# Redesigning a minibinder against a staphylococcal cytosolic protein

The target was a cytosolic protein from Staphylococcus, or possibly one domain of it.

Target sequence: MKNNQLKEFYDVLQLLKQFGYVSYMKNPLDHLELIEQEIHELRDFHLISNQTFIEAKLLINQRRMELK

Its site combined a strand running from Tyr21 to Tyr24, the flanking loops, and a helix carrying Leu34, Phe45 and the acidic Asp30, Glu33, Glu38 and Glu41.

Starting binder: SEARAEELRARLVALVPRLVDDSQRFQIKARRDGDTFYIIFVVESGGDVHVLIFVLDKVSEERIRASIARLIDILKRRQ

In silico complex, binder last:
Amino acid sequence: MKNNQLKEFYDVLQLLKQFGYVSYMKNPLDHLELIEQEIHELRDFHLISNQTFIEAKLLINQRRMELK
Amino acid sequence: SEARAEELRARLVALVPRLVDDSQRFQIKARRDGDTFYIIFVVESGGDVHVLIFVLDKVSEERIRASIARLIDILKRRQ
């Protein structure tokens, strides 16, 4: 099991895939909203640590700024 | 198992019509790759196609239903 920090947005997608979830939407901001909601669910079900949740949220926000 | 995947697919086929509106078309497929089973949810809305893929031994039915509902919610907000 790999315990390294999430370092880039692709790692967030790989995290969700590790939990059995892959998604596609054409609109990238809608896709980010969906991804963010899925990350919140993983935290709510206690499937990821608070540290991983914070790292994922930061990377999602960074990606959102890049798309604006 | 294959039977469990098909049972879940059938339950989702009964559920999703309650979530989508007449402008949205959907498909739900159960697929196998080796020992791994998948549910694939496809919805077409506004000319765009959206896809969710769930690995069944890693994601619960509760999470699958919630994820589908969240996607549909996002699509409805765009209307």
């Amino acid at each position: 099991m790999k315990n390294n920090q999430l370092k880039e947005f692709y790692d967030v997608l790989q995290l969700l895939k590790q939990f059995g979830y892959v998604s596609y939407m054409k609109n990238p901001l809608d896709h980010l909203e969906l991804i963010e909601q899925e990350i919140h669910e993983l935290r709510d079900f206690h499937l990821i640590s608070n540290q991983t949740f914070i790292e994922a949220k930061l990377l999602i926000n960074q990606r959102r700024m890049e798309l604006k | 198992s294959e039977a469990r995947a098909e049972e879940l697919r059938a339950r989702l086929v009964a559920l999703v019509p309650r979530l989508v509106d007449d402008s949205q078309r959907f498909q739900i497929k159960a697929r196998r790759d080796g020992d791994t089973f998948y549910i694939i949810f496809v919805v077409e809305s506004g000319g765009d196609v959206h896809v969710l893929i769930f690995v069944l031994d890693k994601v619960s039915e509760e999470r699958i239903r919630a994820s589908i509902a969240r996607l549909i919610d996002i699509l409805k907000r765009r209307q």

This 79-residue minibinder paired its third strand with the target's strand and laid its second helix against the acidic helix. All structures and effects described here are computational predictions, untested by experiment.

## I74V + R77Y

This variant ranked far worse than the starting design. On the binder's second helix, Ile74 had touched target Asp30, Glu33 and Leu34, whereas the shorter valine reached only Asp30. Tyr77 gave up arginine's salt bridge to target Glu33 and found no lasting partner. Either loss could have mattered, and both substitutions were dropped.

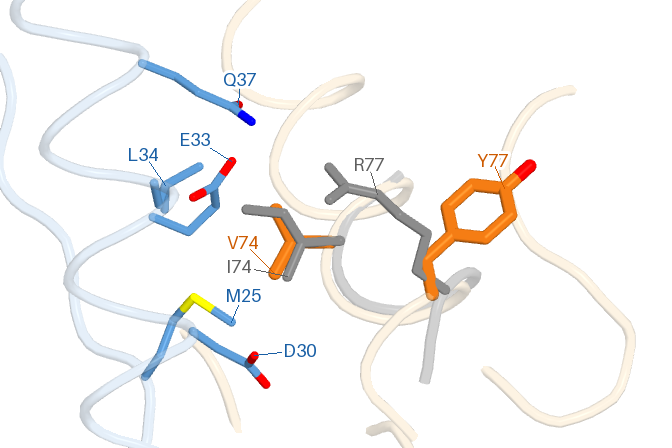
I74V + R77Y near target Asp30, Glu33 and Leu34, with old side chains gray, new ones orange and target residues blue. These views use one predicted model apiece and draw its polar contacts as dashes; a bond that most other predictions lack is treated as absent in the text.

## V51I + L71M

Together these were predicted to improve binding, giving a new running best. Binder strand position 51 kept its backbone hydrogen bond to target Tyr24, and helix position 71 still lay against target Met25 and Leu34. Flexible methionine may have fitted that hydrophobic patch better, though its effect was not isolated. Binder His50 and Lys58 also gained hydrogen bonds to the target backbone at Lys26 and Gln18, respectively.

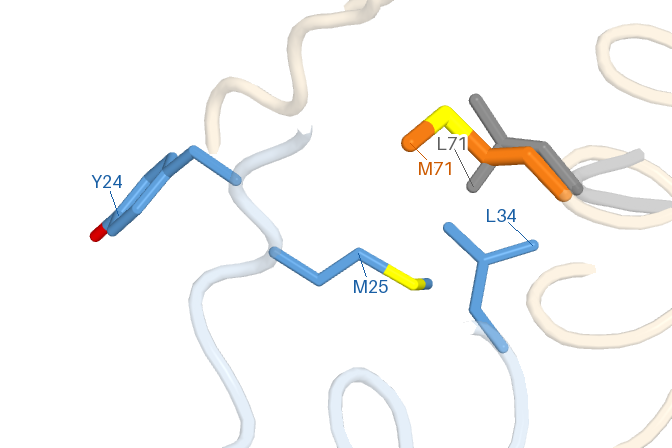
L71M beside target Tyr24, Met25 and Leu34.

## R63Q + M71S + R78S

The variant scored far below the running best. All three helix side chains shrank: Gln63 lost the salt bridge to target Glu41, Ser71 only grazed target Met25 and Leu34, and Ser78 offered target Asp30 a hydrogen bond in place of a salt bridge. Losing hydrophobic bulk and positive charge together probably cost too much.

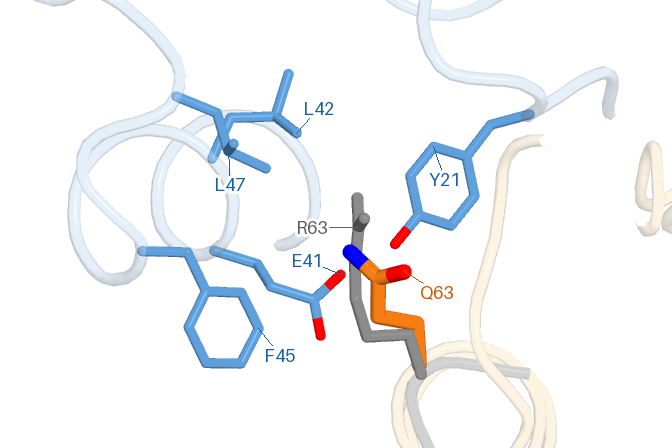
R63Q among target Tyr21, Glu41 and Phe45.

## S67A + R70Y

Predicted binding was essentially unchanged, and the pair was not kept. In the binder's helix, Ala67 traded a hydrogen bond to target Glu38 for contact with Tyr21. Tyr70 lost salt bridges to target Glu38 and Glu41 but hydrogen-bonded to Glu33 and reached Leu34. The gains may have offset the losses.

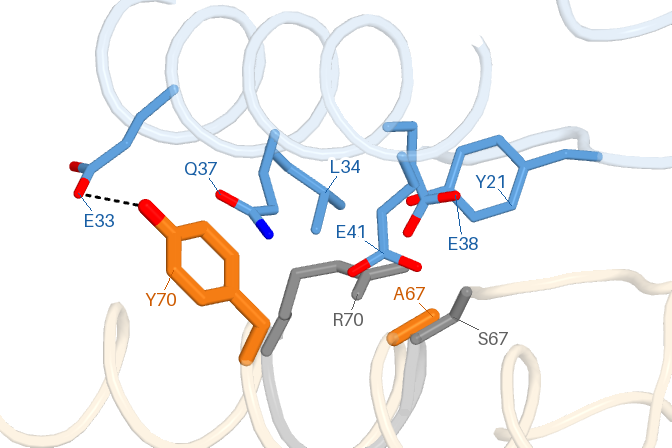
S67A + R70Y with target Tyr21, Glu33, Leu34, Glu38 and Glu41.

## H50Y + I74H

This pair underperformed badly in silico. Binder His50, on the strand, had engaged target Met25 and Lys26, while Ile74 had bridged Met25 and the target's helix. The variant could not be placed reliably, so its contacts offered no explanation. Polar histidine may have been a poor replacement for isoleucine, but Tyr50 could also have been responsible.

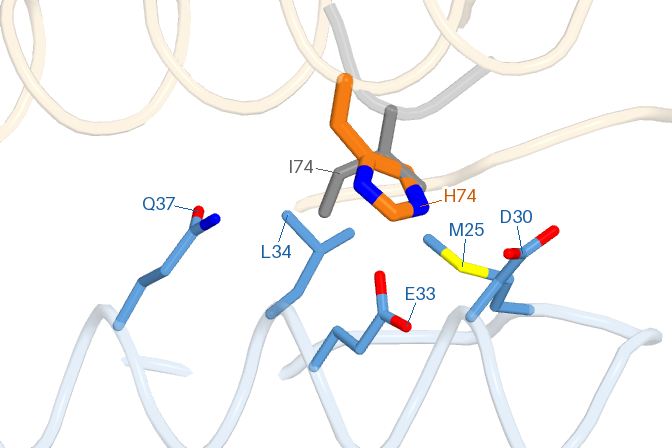
I74H near target Met25, Asp30, Glu33 and Leu34.

## H50R + F54R + R77I

These substitutions were expected to reduce affinity sharply. On the binder's strand, Arg54 gained a salt bridge to target Glu38 and a hydrogen bond to the Val22 backbone, but Arg50 let go of target Lys26. On the helix, Ile77 could not pair with target Glu33. The new polar contacts apparently failed to compensate.

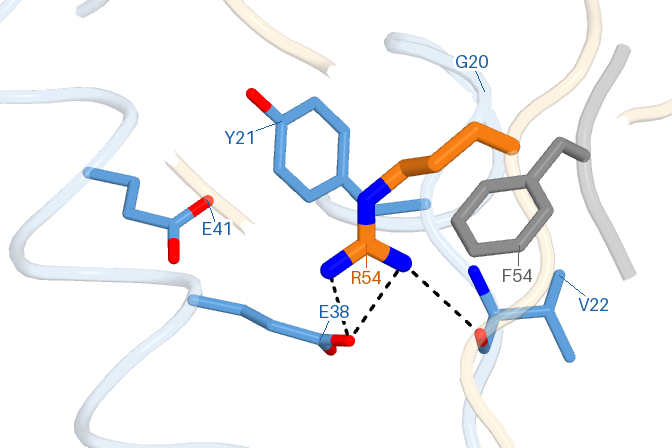
F54R beside target Tyr21, Val22 and Glu38.

## I51V + F54Y

The variant ranked worse than the running best. Both binder strand positions kept their partners: Val51 bonded to the backbone of target Tyr24, and Tyr54 rested against target Tyr21. The contacts did not explain why removing a carbon and adding a hydroxyl hurt.

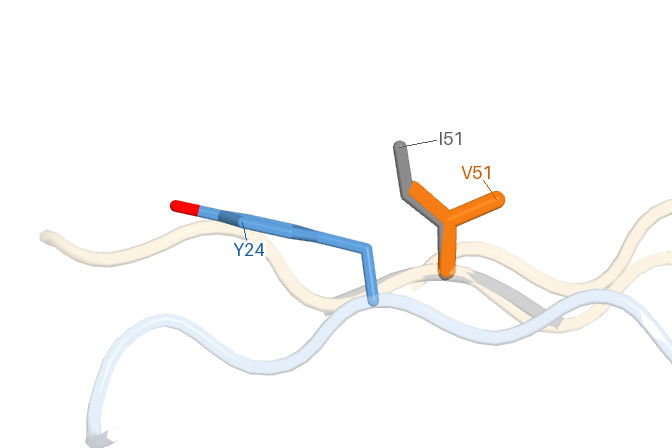
I51V next to target Tyr24.

## V55E + V59I

This pair outperformed the running best in silico and replaced it. Binder Glu55 retained the strand's backbone hydrogen bond to target Gly20, while Ile59, in the following loop, touched Gly20 and Tyr21 more lightly than valine had. Binder Arg63 and Ser67 gained contacts with target Leu47 and Tyr21, respectively, so the benefit may have come indirectly from a resettled helix.

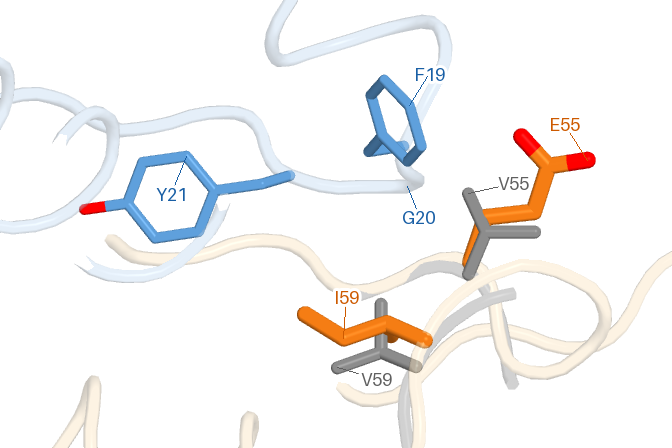
V55E + V59I near target Phe19, Gly20 and Tyr21.

## I51V + I53A + M71L

The combination was predicted to impair binding. The strand's backbone bonds survived, and binder Leu71 still met target Met25 and Leu34. However, binder positions 50, 51 and 74 lost side-chain contact with target Lys26, Tyr24 and Met25, respectively. The variant reversed V51I + L71M, which supported that pair's value, although I53A came with it.

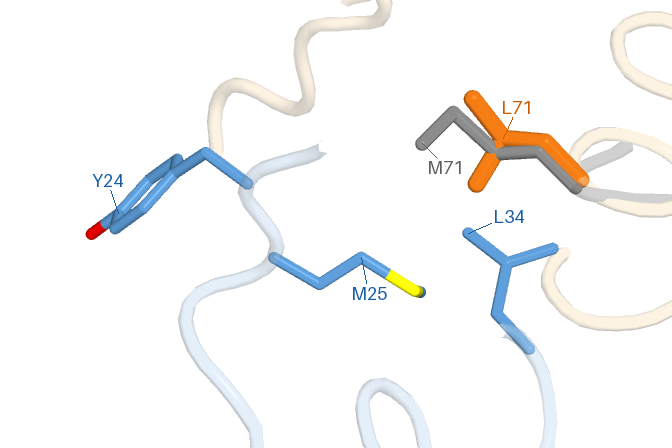
M71L beside target Tyr24, Met25 and Leu34.

## H50N + I51A

This variant scored about level with the running best, which stayed. Binder Asn50 preserved histidine's hydrogen bond to the backbone of target Lys26. Ala51 lost side-chain contact with target Tyr24 but kept the backbone bond, suggesting that bulk at this strand position was dispensable.

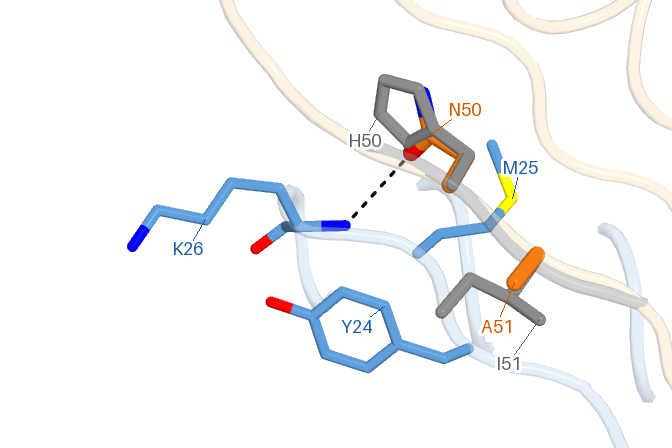
H50N + I51A along target Tyr24, Met25 and Lys26.

## F54I + R77E + R78K

A large loss of affinity was predicted. Binder Ile54 lost the contact that phenylalanine's ring had made with target Tyr21, and Glu77 put a negative charge beside target Glu33. Lys78 maintained the salt bridge to target Asp30, making the missing ring and the charge reversal the likelier causes.

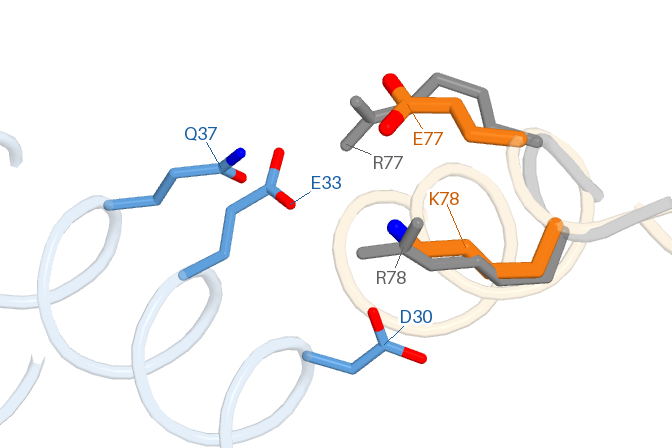
R77E + R78K near target Asp30, Glu33 and Gln37.

## E62M + R70K + R77E

The ranking hardly moved, and these helix substitutions were set aside. Binder Met62 still touched target Phe45, while Lys70 formed a salt bridge with target Glu33 instead of Glu38 and Glu41. That may have eased repulsion from binder Glu77. Alternatively, R77E was never very costly, which would implicate F54I in the previous variant.

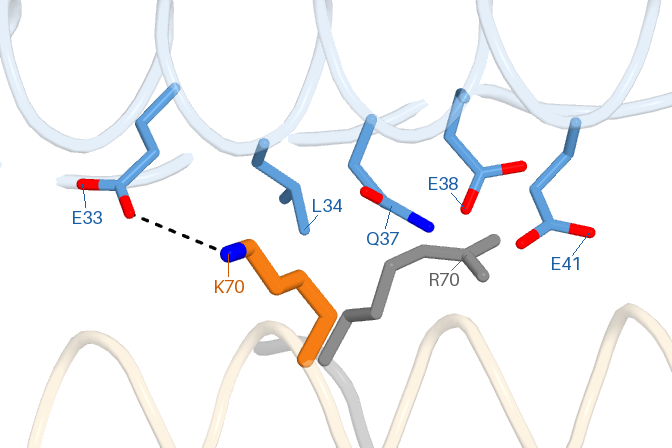
R70K among target Glu33, Leu34, Gln37, Glu38 and Glu41.

## D48S + I53A

These strand substitutions left expected affinity about the same and were not adopted. Binder Ser48 still contacted target Lys26, and Ala53 still bonded to target Val22. That bond joined the two backbones, which probably explained why a smaller side chain was tolerated.

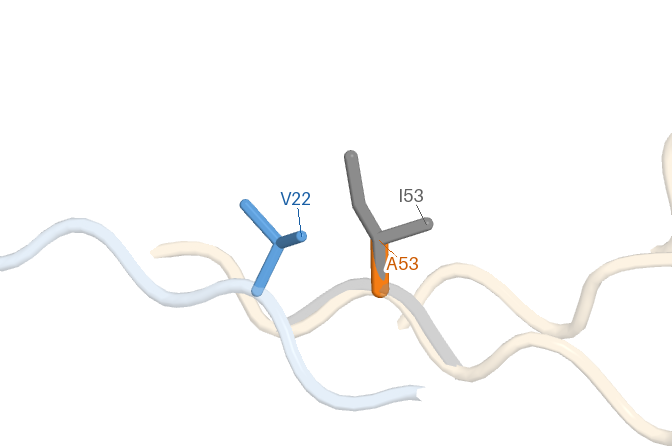
I53A opposite target Val22.

## R77K + R78M

The pair performed much like the running best in silico and was not retained. Near the end of the binder's helix, Lys77 only brushed target Glu33, and Met78 touched target Asp30 without a charge pair. Both salt bridges therefore seemed expendable, pointing to I74V as the likelier problem in the first variant.

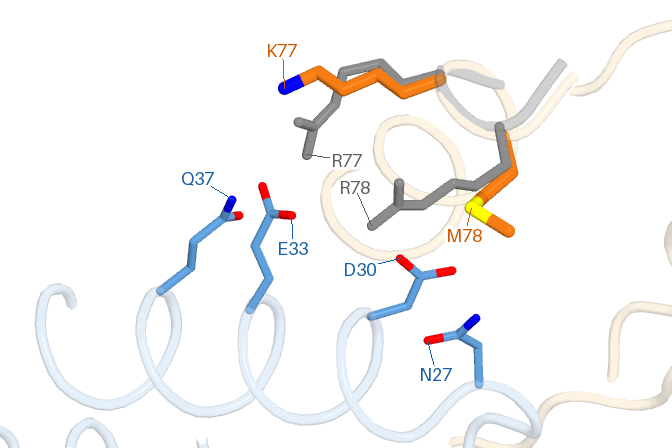
R77K + R78M near target Asn27, Asp30 and Glu33.

## P17A + G46Q + A66G

This variant scored above the running best and took its place. None of the new binder residues held a lasting target contact: Ala17 sat in the first helix, Gln46 in a loop, and Gly66 where alanine had skimmed target Glu41. Binder Arg78 gained a hydrogen bond to target Asn27, while Arg63 lost its salt bridge to Glu41. The contacts gave no clear explanation, though replacing a helical proline may have helped the binder's own fold.

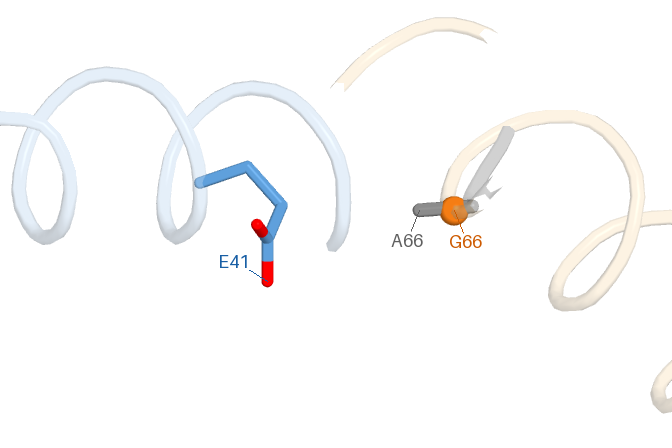
A66G beside target Glu41.

## V49A + E55K + E62I

No clear change in binding was predicted, so the running best stood. Binder Ala49 remained at the fringe of target Tyr24 and Lys26, and Ile62 kept the helix's contact with target Phe45. Lys55 held the backbone bond to target Gly20 despite its reversed charge, suggesting that an acid was not needed there.

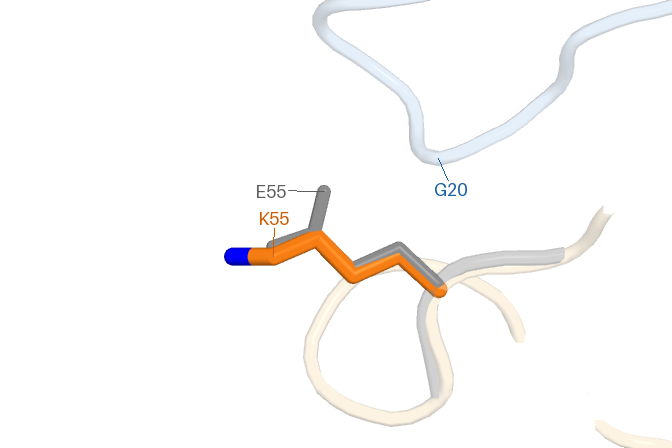
E55K next to target Gly20.

## The final design

The overall best carried V51I + L71M, V55E + V59I and P17A + G46Q + A66G. It ranked far better than the starting design, with a confidently predicted interface.

Final sequence: SEARAEELRARLVALVARLVDDSQRFQIKARRDGDTFYIIFVVESQGDVHILIFELDKISEERIRGSIARMIDILKRRQ

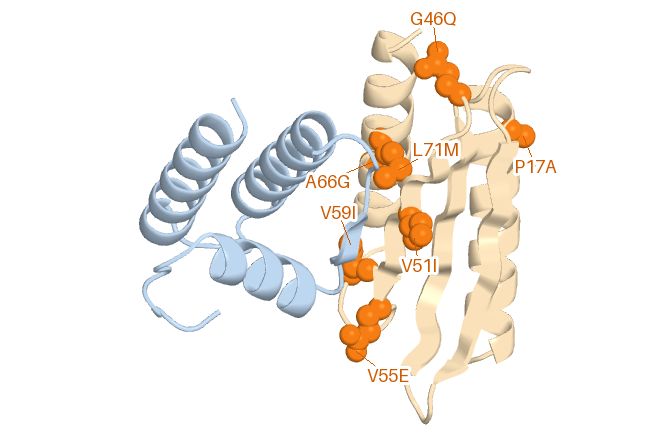
The final complex, with the target pale blue, the binder pale orange and side chains that differ from the start as orange spheres.

## What this target wants from a binder

The predictions favored a strand whose backbone at binder positions 51, 53 and 55 paired with target Tyr24, Val22 and Gly20. Side chains there could vary, although both variants restoring Val51 ranked worse. Binder Leu52 and Phe54 covered target Tyr21, and histidine or asparagine at position 50 supplied a hydrogen bond to the backbone of target Lys26.

On the binder's helix, the predictions favored hydrophobic Met71 and Ile74 over target Met25 and Leu34. Arginines at 63, 70, 77 and 78 complemented the target's acids, but several of their salt bridges could be lost at little predicted cost.

The changes to avoid were small or polar residues at binder positions 71 and 74, replacements for Phe54, and bulky tyrosine or arginine at 50. Every variant containing one ranked worse, though each also carried other substitutions, so the individual contributions remain inferences.